The target is restriction endonuclease subunit S from Phocaeicola vulgatus.

Target sequence: MGKSCVAKRGKVEWLFQSGFYDSYNTEADTISISEGGNSCGYVQYNSSEFWSGGHCYSLRIKPTSSIVTQFLFHYLKWKETDIMALRIGSGLPNIQKKDLSKVCIAVPTLDKQQQLITLLSAFQMKIENEEMYVINLGVQKQYLLSQMFI

Starting minibinder sequence: GGNDDLFEELEELFEEAMEDIREALREFLEKFLEKKRKRKDKDDDDDDKDPDDDEFLEEFIRALAEAFQQLRQAFTQAVFEIFMKEEEEEEG

A model of the two together, with the target as the first chain:
């Protein structure tokens, strides 16, 4: 249902109204949205500085914004399918800036943003621990094979 | 607001799914290690196993990591659906 990002309750903003982006190196505490390729529309949070290769939109929160970066990350991750649906092209798809700039976000109070961050970040930590467990089992497999001497 | 019970049920459901994924990994690694042991004991002439070396293990681990990411995405979606229902109730 189209709305041109008209606030229903004054809690809806244009994505780029709350942040800005570039296509250069990604700084820490930023959000990246892949611009092209098979993973275009993929949303990622950057906890440390890294070079993106120039094929992503990097979002930074404006200093005057009432939006917390981690809330915005979780929100965009929730909307990731909708963002990926903006892609055009069949062989090497991309997302155009003009289409991404029309994305609206719902902005609750800072207190509600923090409540959501706390819950989702706790679950994300549990998932990261499980992913690390899987990786460590792969490393242990190599050690176990070398120690068995069979 | 009053959604603490729903979030608790959601967390328990997803914790169970995470344990299922971990168990599948444990079972896979056990079979993989036993197969590697048998190959060292006998000269293995496994003609049917094209890439059954470290590449197959890597693909399985990657598939598990992807399953964890999909679980994370589903959890986030469920949390936001509950959260956004609360916002609608405040509106009217």
């Amino acid at each position: 249902m189209g709305k041109s990002c008209v606030a229903k309750r004054g809690k809806v903003e244009w994505l780029f109204q709350s942040g800005f982006y570039d296509s250069y190196n990604t700084e820490a505490d930023t959000i990246s949205i892949s611009e092209g390729g098979n993973s275009c529309g993929y949303v990622q949070y950057n906890s440390s500085e890294f070079w993106s290769g120039g094929h992503c939109y990097s979002l930074r929160i404006k200093p005057t914004s009432s939006i917390v970066t981690q809330f915005l990350f979780h929100y965009l991750k929730w909307k990731e399918t909708d963002i990926m649906a903006l892609r055009i092209g069949s062989g090497l798809p991309n997302i155009q800036k003009k289409d991404l700039s029309k994305v609206c976000i719902a902005v609750p109070t800072l207190d509600k943003q923090q409540q959501l961050i706390t819950l989702l970040s706790a679950f994300q930590m549990k998932i990261e621990n499980e992913e690390m467990y899987v990786i460590n089992l792969g490393v242990q497999k190599q050690y176990l094979l070398s120690q068995m001497f069979i | 607001g009053g959604n603490d019970d729903l979030f608790e049920e959601l967390e328990e459901l997803f914790e169970e799914a995470m344990e299922d994924i971990r168990e599948a990994l444990r079972e896979f690694l056990e079979k993989f290690l036993e197969k590697k042991r048998k190959r060292k004991d006998k000269d293995d002439d496994d003609d049917d196993k094209d890439p059954d070396d470290d590449e197959f293990l890597e693909e399985f681990i990657r598939a598990l990591a992807e399953a964890f990411q999909q679980l994370r995405q589903a959890f986030t979606q469920a949390v936001f659906e509950i959260f956004m229902k609360e916002e609608e109730e405040e509106e009217g």

All structures and effects on binding here are computed, not measured, and reflect how a structure prediction model judges the interface.

Round 1 makes R37F in the binder's first helix. The variant's predicted affinity is about the same as that of the starting design. R37 has no steady contact, while F37 rests against target L145. Elsewhere, binder R72 trades its salt bridge with target E131 for a hydrogen bond to Q124. The added hydrophobic contact brings no net benefit, and the starting design remains the running best.

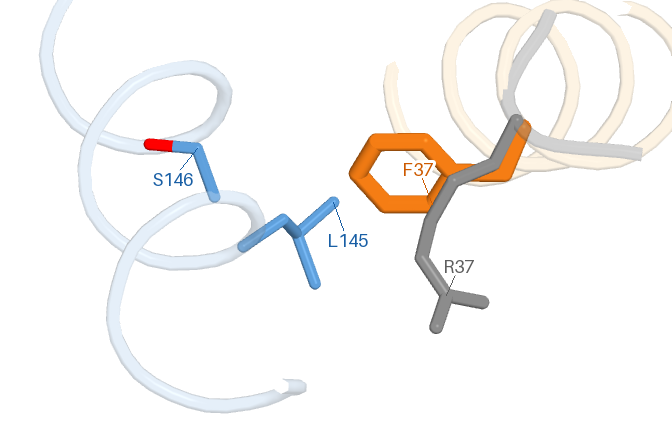
R37F near target L145 and S146, with the old binder laid onto the new pose, the old side chain in gray, the new one in orange and target residues in blue. Throughout, dashed lines are the polar contacts of just the one model drawn; some don't hold up in repeat predictions, and the text doesn't count them.

Round 2 tries D41A, also in the first helix, and is computed to have essentially no effect on binding. Neither aspartate nor alanine keeps steady contact with the target, which probably explains why the charge is dispensable. D41 stays.

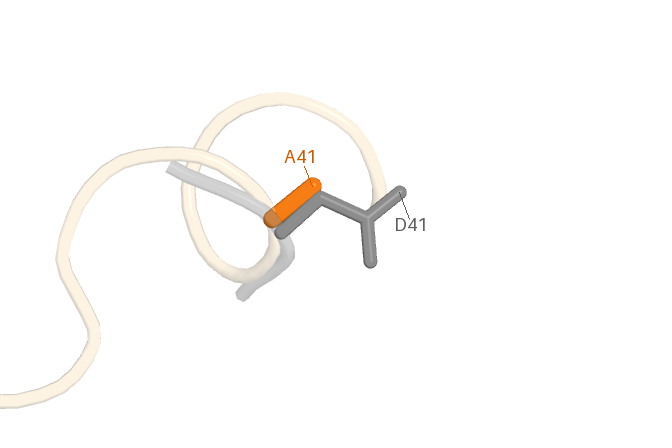
D41A, with the old binder laid onto the new pose and no target residue close enough to draw.

Round 3 pairs L33F in the first helix with L71I in the second. With both in place, the binder is predicted to hold the target much as before. The larger F33 keeps the leucine's contact with target K141 and extends to L145, but I71 loses the contact that L71 makes with target F123. Gains and losses may cancel, and neither mutation is kept.

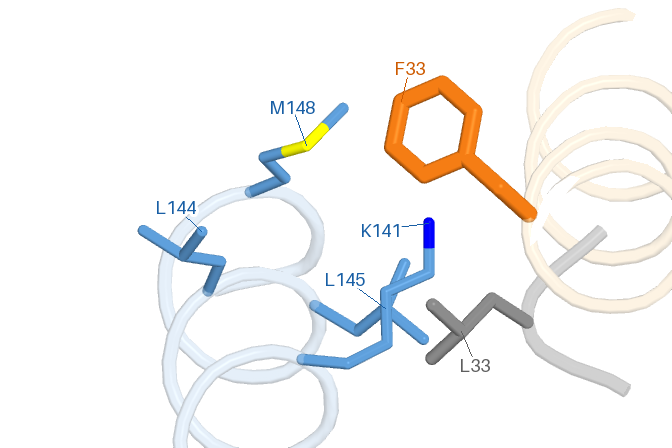
L33F beside target K141, L144, L145 and M148.

Round 4 combines F60W and F83L, both in the second helix. In the model, the pair appears to boost binding. F60 has no steady contact, whereas the larger W60 reaches target V134 and G138; glycine's lack of a side chain may leave room for the broad ring. L83 retains the phenylalanine's contact with target L116 and exchanges K112 for Q115. The binder also settles into a different position, so the gain cannot be assigned to either mutation alone. Both enter the running best.

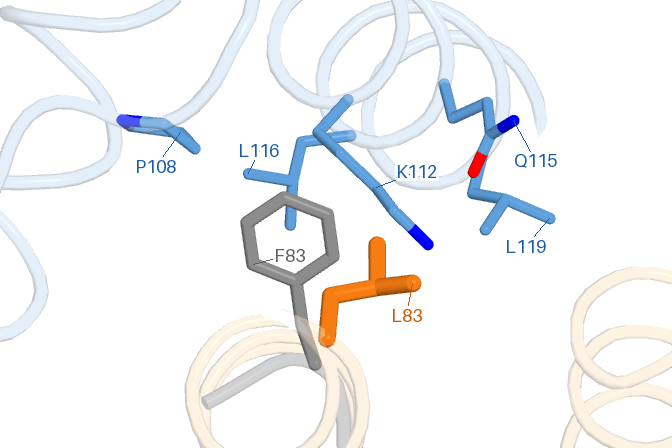
F83L among target P108, K112, Q115, L116 and L119.

Round 5 makes F14D in the first helix. Predicted affinity is lower than that of the running best. F14 lies against target F123 and K126, and D14 still touches both while adding a salt bridge to K126. The likely cost is the loss of a broad nonpolar ring beside F123, which the new charge pair does not repay. F14 stays.

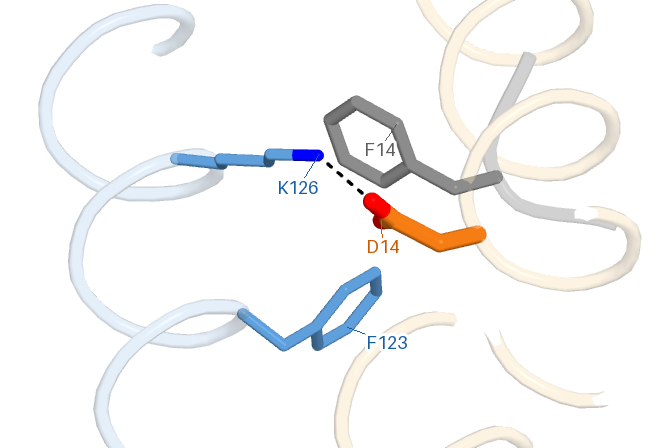
F14D beside target F123 and K126.

Round 6 tests F80E in the second helix, and the computed effect is strongly unfavorable. Binder F80 nests among target F71, H74, Y75, W78, L116 and L120, a largely aromatic and hydrophobic pocket. With glutamate, the model cannot place the binder reliably, so there are no new contacts to interpret. Burying a carboxylate here would plausibly be costly, as would leaving the ring's space unfilled. F80 is retained.

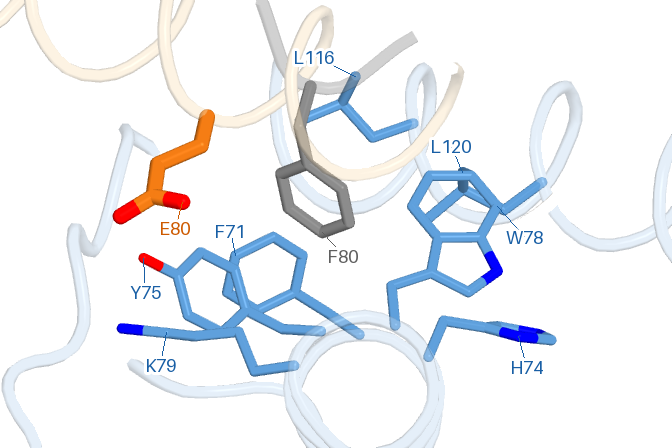
F80E with target F71, H74, Y75, W78, K79, L116 and L120.

Round 7 introduces L6M in the first helix and L71E in the second. The binder is now expected to hold the target more loosely. In the running best, binder L6 touches target L119 and binder L71 touches target I127; neither replacement keeps a steady contact. A charge next to the hydrophobic I127 may be a poor match, but this round cannot separate it from the change at position 6. Both mutations are dropped.

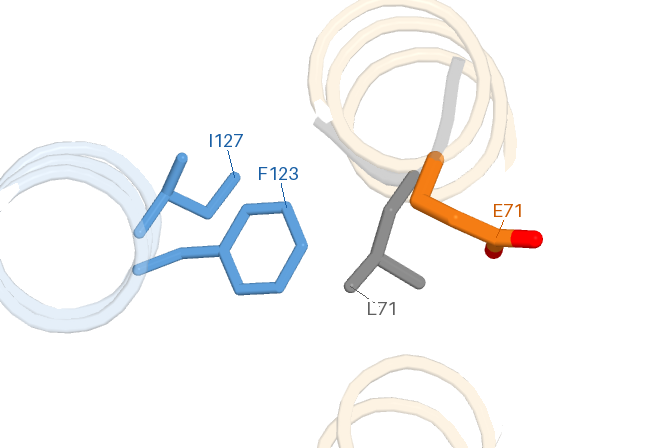
L71E near target F123 and I127.

Round 8 makes E87M, toward the end of the second helix, and the prediction is for stronger binding. E87 touches target P108 and forms a backbone hydrogen bond with R9. M87 gives up that bond and lies along the target loop at A106, V107 and P108 as the binder repositions. A flexible, nonpolar side chain probably suits these hydrophobic residues better than a carboxylate does. E87M joins the running best.

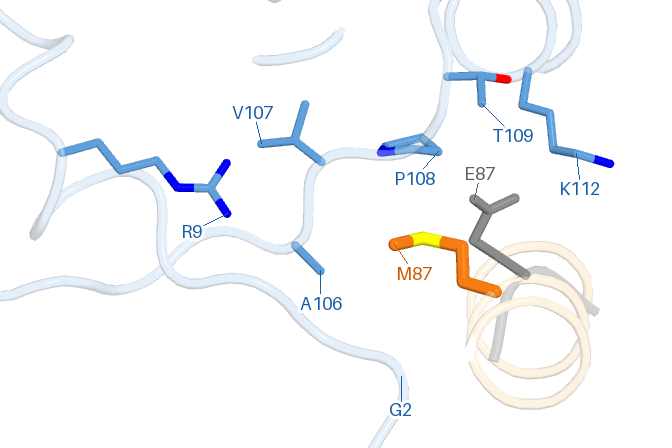
E87M by the target loop at A106, V107 and P108, with R9 and K112 also drawn.

Round 9 tries K36Y in the first helix. Modelled affinity is about level with the running best. K36 already touches target L145, and the tyrosine extends this to M148 and F149. As with R37F, more contact with this end of the target brings no clear return, suggesting that it is peripheral to the interface. K36 stays.

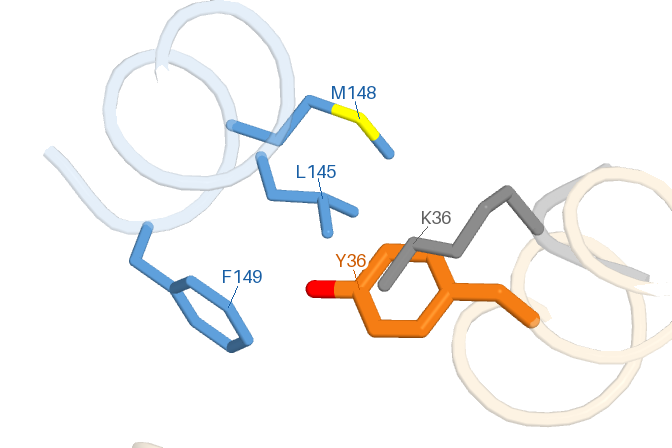
K36Y against target L145, M148 and F149.

Round 10 places L29W in the first helix, and the model rates it unfavorable for binding. L29 sits against target L137 and K141, while W29 touches K141 and L145. The binder moves, and further along the same helix its E11, F14 and R22 lose contact with target F123, I127 and E130, respectively. The bulky ring may be accommodated at the expense of these more central contacts. L29 is retained.

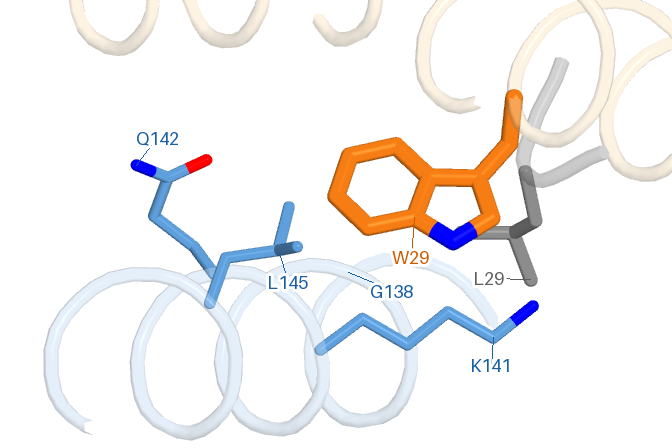
L29W near target G138, K141, Q142 and L145, with the old binder laid onto the new pose.

Round 11 makes F68K in the middle of the second helix. With this mutation, the binder is predicted to hold the target far more loosely. F68 spans target I127, E130 and E131. K68 keeps I127 and E131 and forms a salt bridge with the latter, but no longer touches E130. The binder is displaced, and its E11 and M18 lose contacts too. Although lysine complements the local charge, a flexible chain apparently cannot replace the flat surface of a ring. The mutation is discarded.

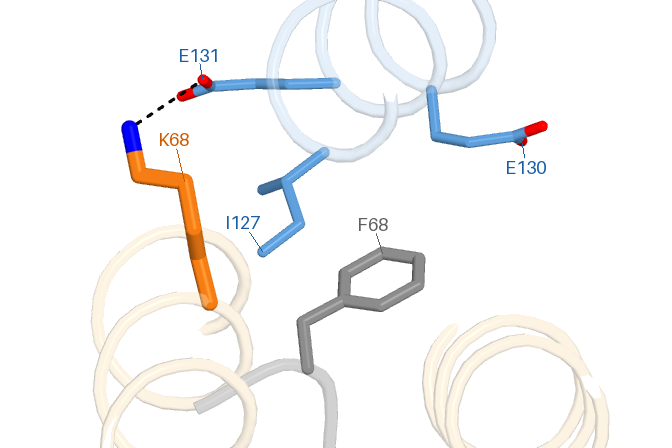
F68K facing target I127, E130 and E131.

Round 12 tests E91M at the binder's C-terminal end, which appears to compromise modelled binding. E91 has no steady contact in the running best, and M91 only grazes target V6. Unlike M87, this methionine finds little hydrophobic surface to cover, though the contacts do not really explain the decline. E91 stays.

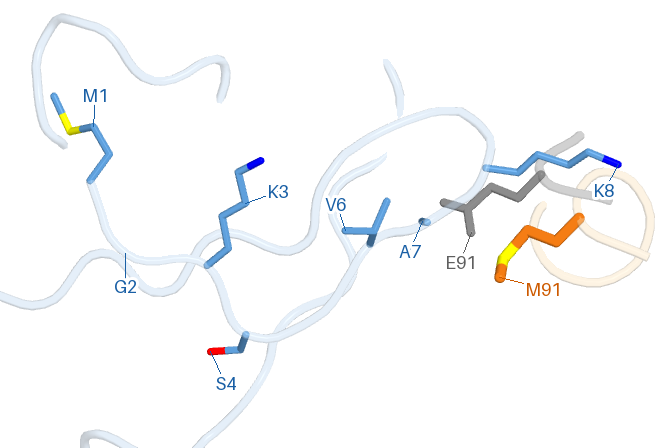
E91M near the target's N-terminal residues, including V6, A7 and K8.

Round 13 combines F32Y in the first helix with A65R in the second. Predicted affinity is higher than that of the running best. Position 32 makes no steady contact with either ring. A65 has none either, but the long, positive R65 reaches target E131 and forms a salt bridge, while binder I61 and L64 gain contact with target I135. The arginine is the more obvious explanation, but it is not tested alone. Both mutations are carried forward.

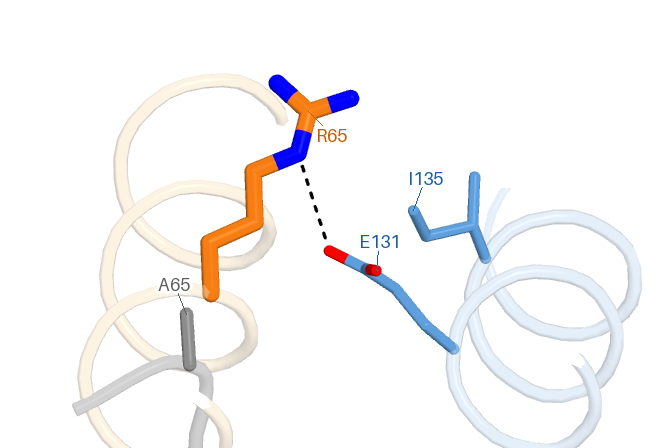
A65R near target E131 and I135.

Round 14 makes F68H, and the computed effect is favorable. H68 preserves the phenylalanine's contacts with target I127, E130 and E131 and adds a hydrogen bond to E131. Taken with F68K, this suggests that the site accepts polarity when it comes on a flat ring: histidine can cover the isoleucine while offering a donor to the glutamate. F68H becomes part of the running best.

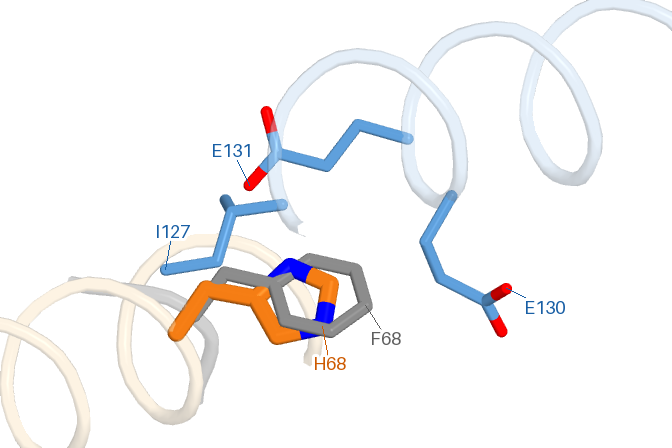
F68H facing target I127, E130 and E131.

Round 15 tries F80R. The resulting binder is expected to grip the target much more weakly. R80 hydrogen-bonds to target H74 and touches K77 and W78, but abandons the phenylalanine's contacts with target F71, Y75 and L116. The binder changes position, and its D4, F7 and E11 lose contacts with target Q115 and L119. With both charges faring badly here, the pocket seems to need a hydrophobic occupant. F80 stays.

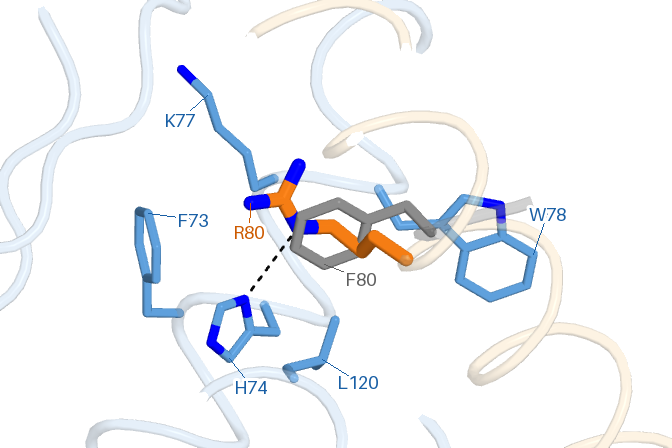
F80R near target F73, H74, K77, W78 and L120, with the old binder laid onto the new pose.

Round 16 pairs E15D in the first helix with D43E in the connecting loop. The pair appears neutral for predicted binding. The shorter D15 loses the glutamate's packing against target K126 but preserves the salt bridge, and position 43 has no steady contact before or after. Either acid seems able to serve K126, and the running best is unchanged.

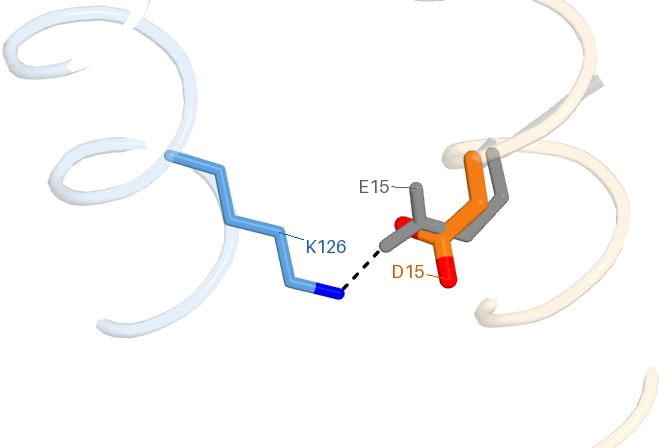
E15D beside target K126.

Round 17 makes D4E and F14Y, both in the first helix. Computed affinity is about the same as that of the running best. E4 loses the aspartate's hydrogen bond to target Q115. Y14 stays against target F123 but lets go of K126 and I127. Set beside F14D, this suggests that a ring against F123 matters more than those neighboring contacts, though the paired mutation limits the comparison. Neither is kept.

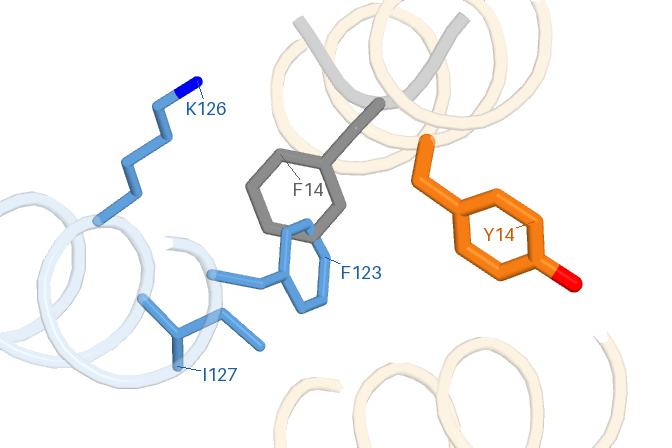
F14Y beside target F123, K126 and I127.

The best design overall comes from round 14 and carries F32Y, F60W, A65R, F68H, F83L and E87M. It is predicted to bind far better than the starting design, with a confidently modelled interface.

Final sequence: GGNDDLFEELEELFEEAMEDIREALREFLEKYLEKKRKRKDKDDDDDDKDPDDDEFLEEWIRALREAHQQLRQAFTQAVFEILMKEMEEEEG

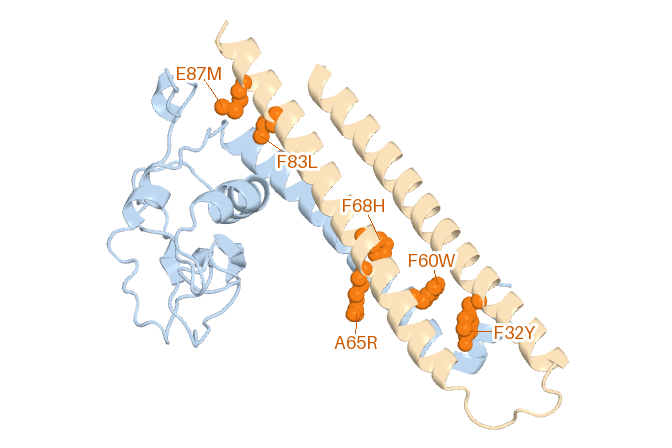
The final complex, with the target in pale blue, the binder in pale orange and side chains that differ from the start as orange spheres.

The predictions favor a binder that covers the target's helical face from L116 to I135 with mostly nonpolar side chains and anchors in the pocket formed by target F71, H74, Y75, W78 and L116. Phenylalanine at binder position 80 fills that pocket. Position 68 does best with histidine among the residues tried, combining a ring over target I127 with a hydrogen bond to E131. Position 14 favors an aromatic ring against target F123, and position 87 a nonpolar chain such as methionine along target A106 to P108.

Binder W60 against target V134 and L83 near target P108 and K112 are supported as a pair. So are Y32 and R65, although the R65 salt bridge is not a steady feature of the final model. Around this core, binder E15, R22 and E86 pair with target K126, E130 and K112, respectively.

The predictions argue against charge at binder position 80, against trading the rings at 14 or 68 for a salt bridge, and against tryptophan at 29 or methionine at 91. Extra aromatic contact with target L145 to F149 offers no clear gain in predicted binding.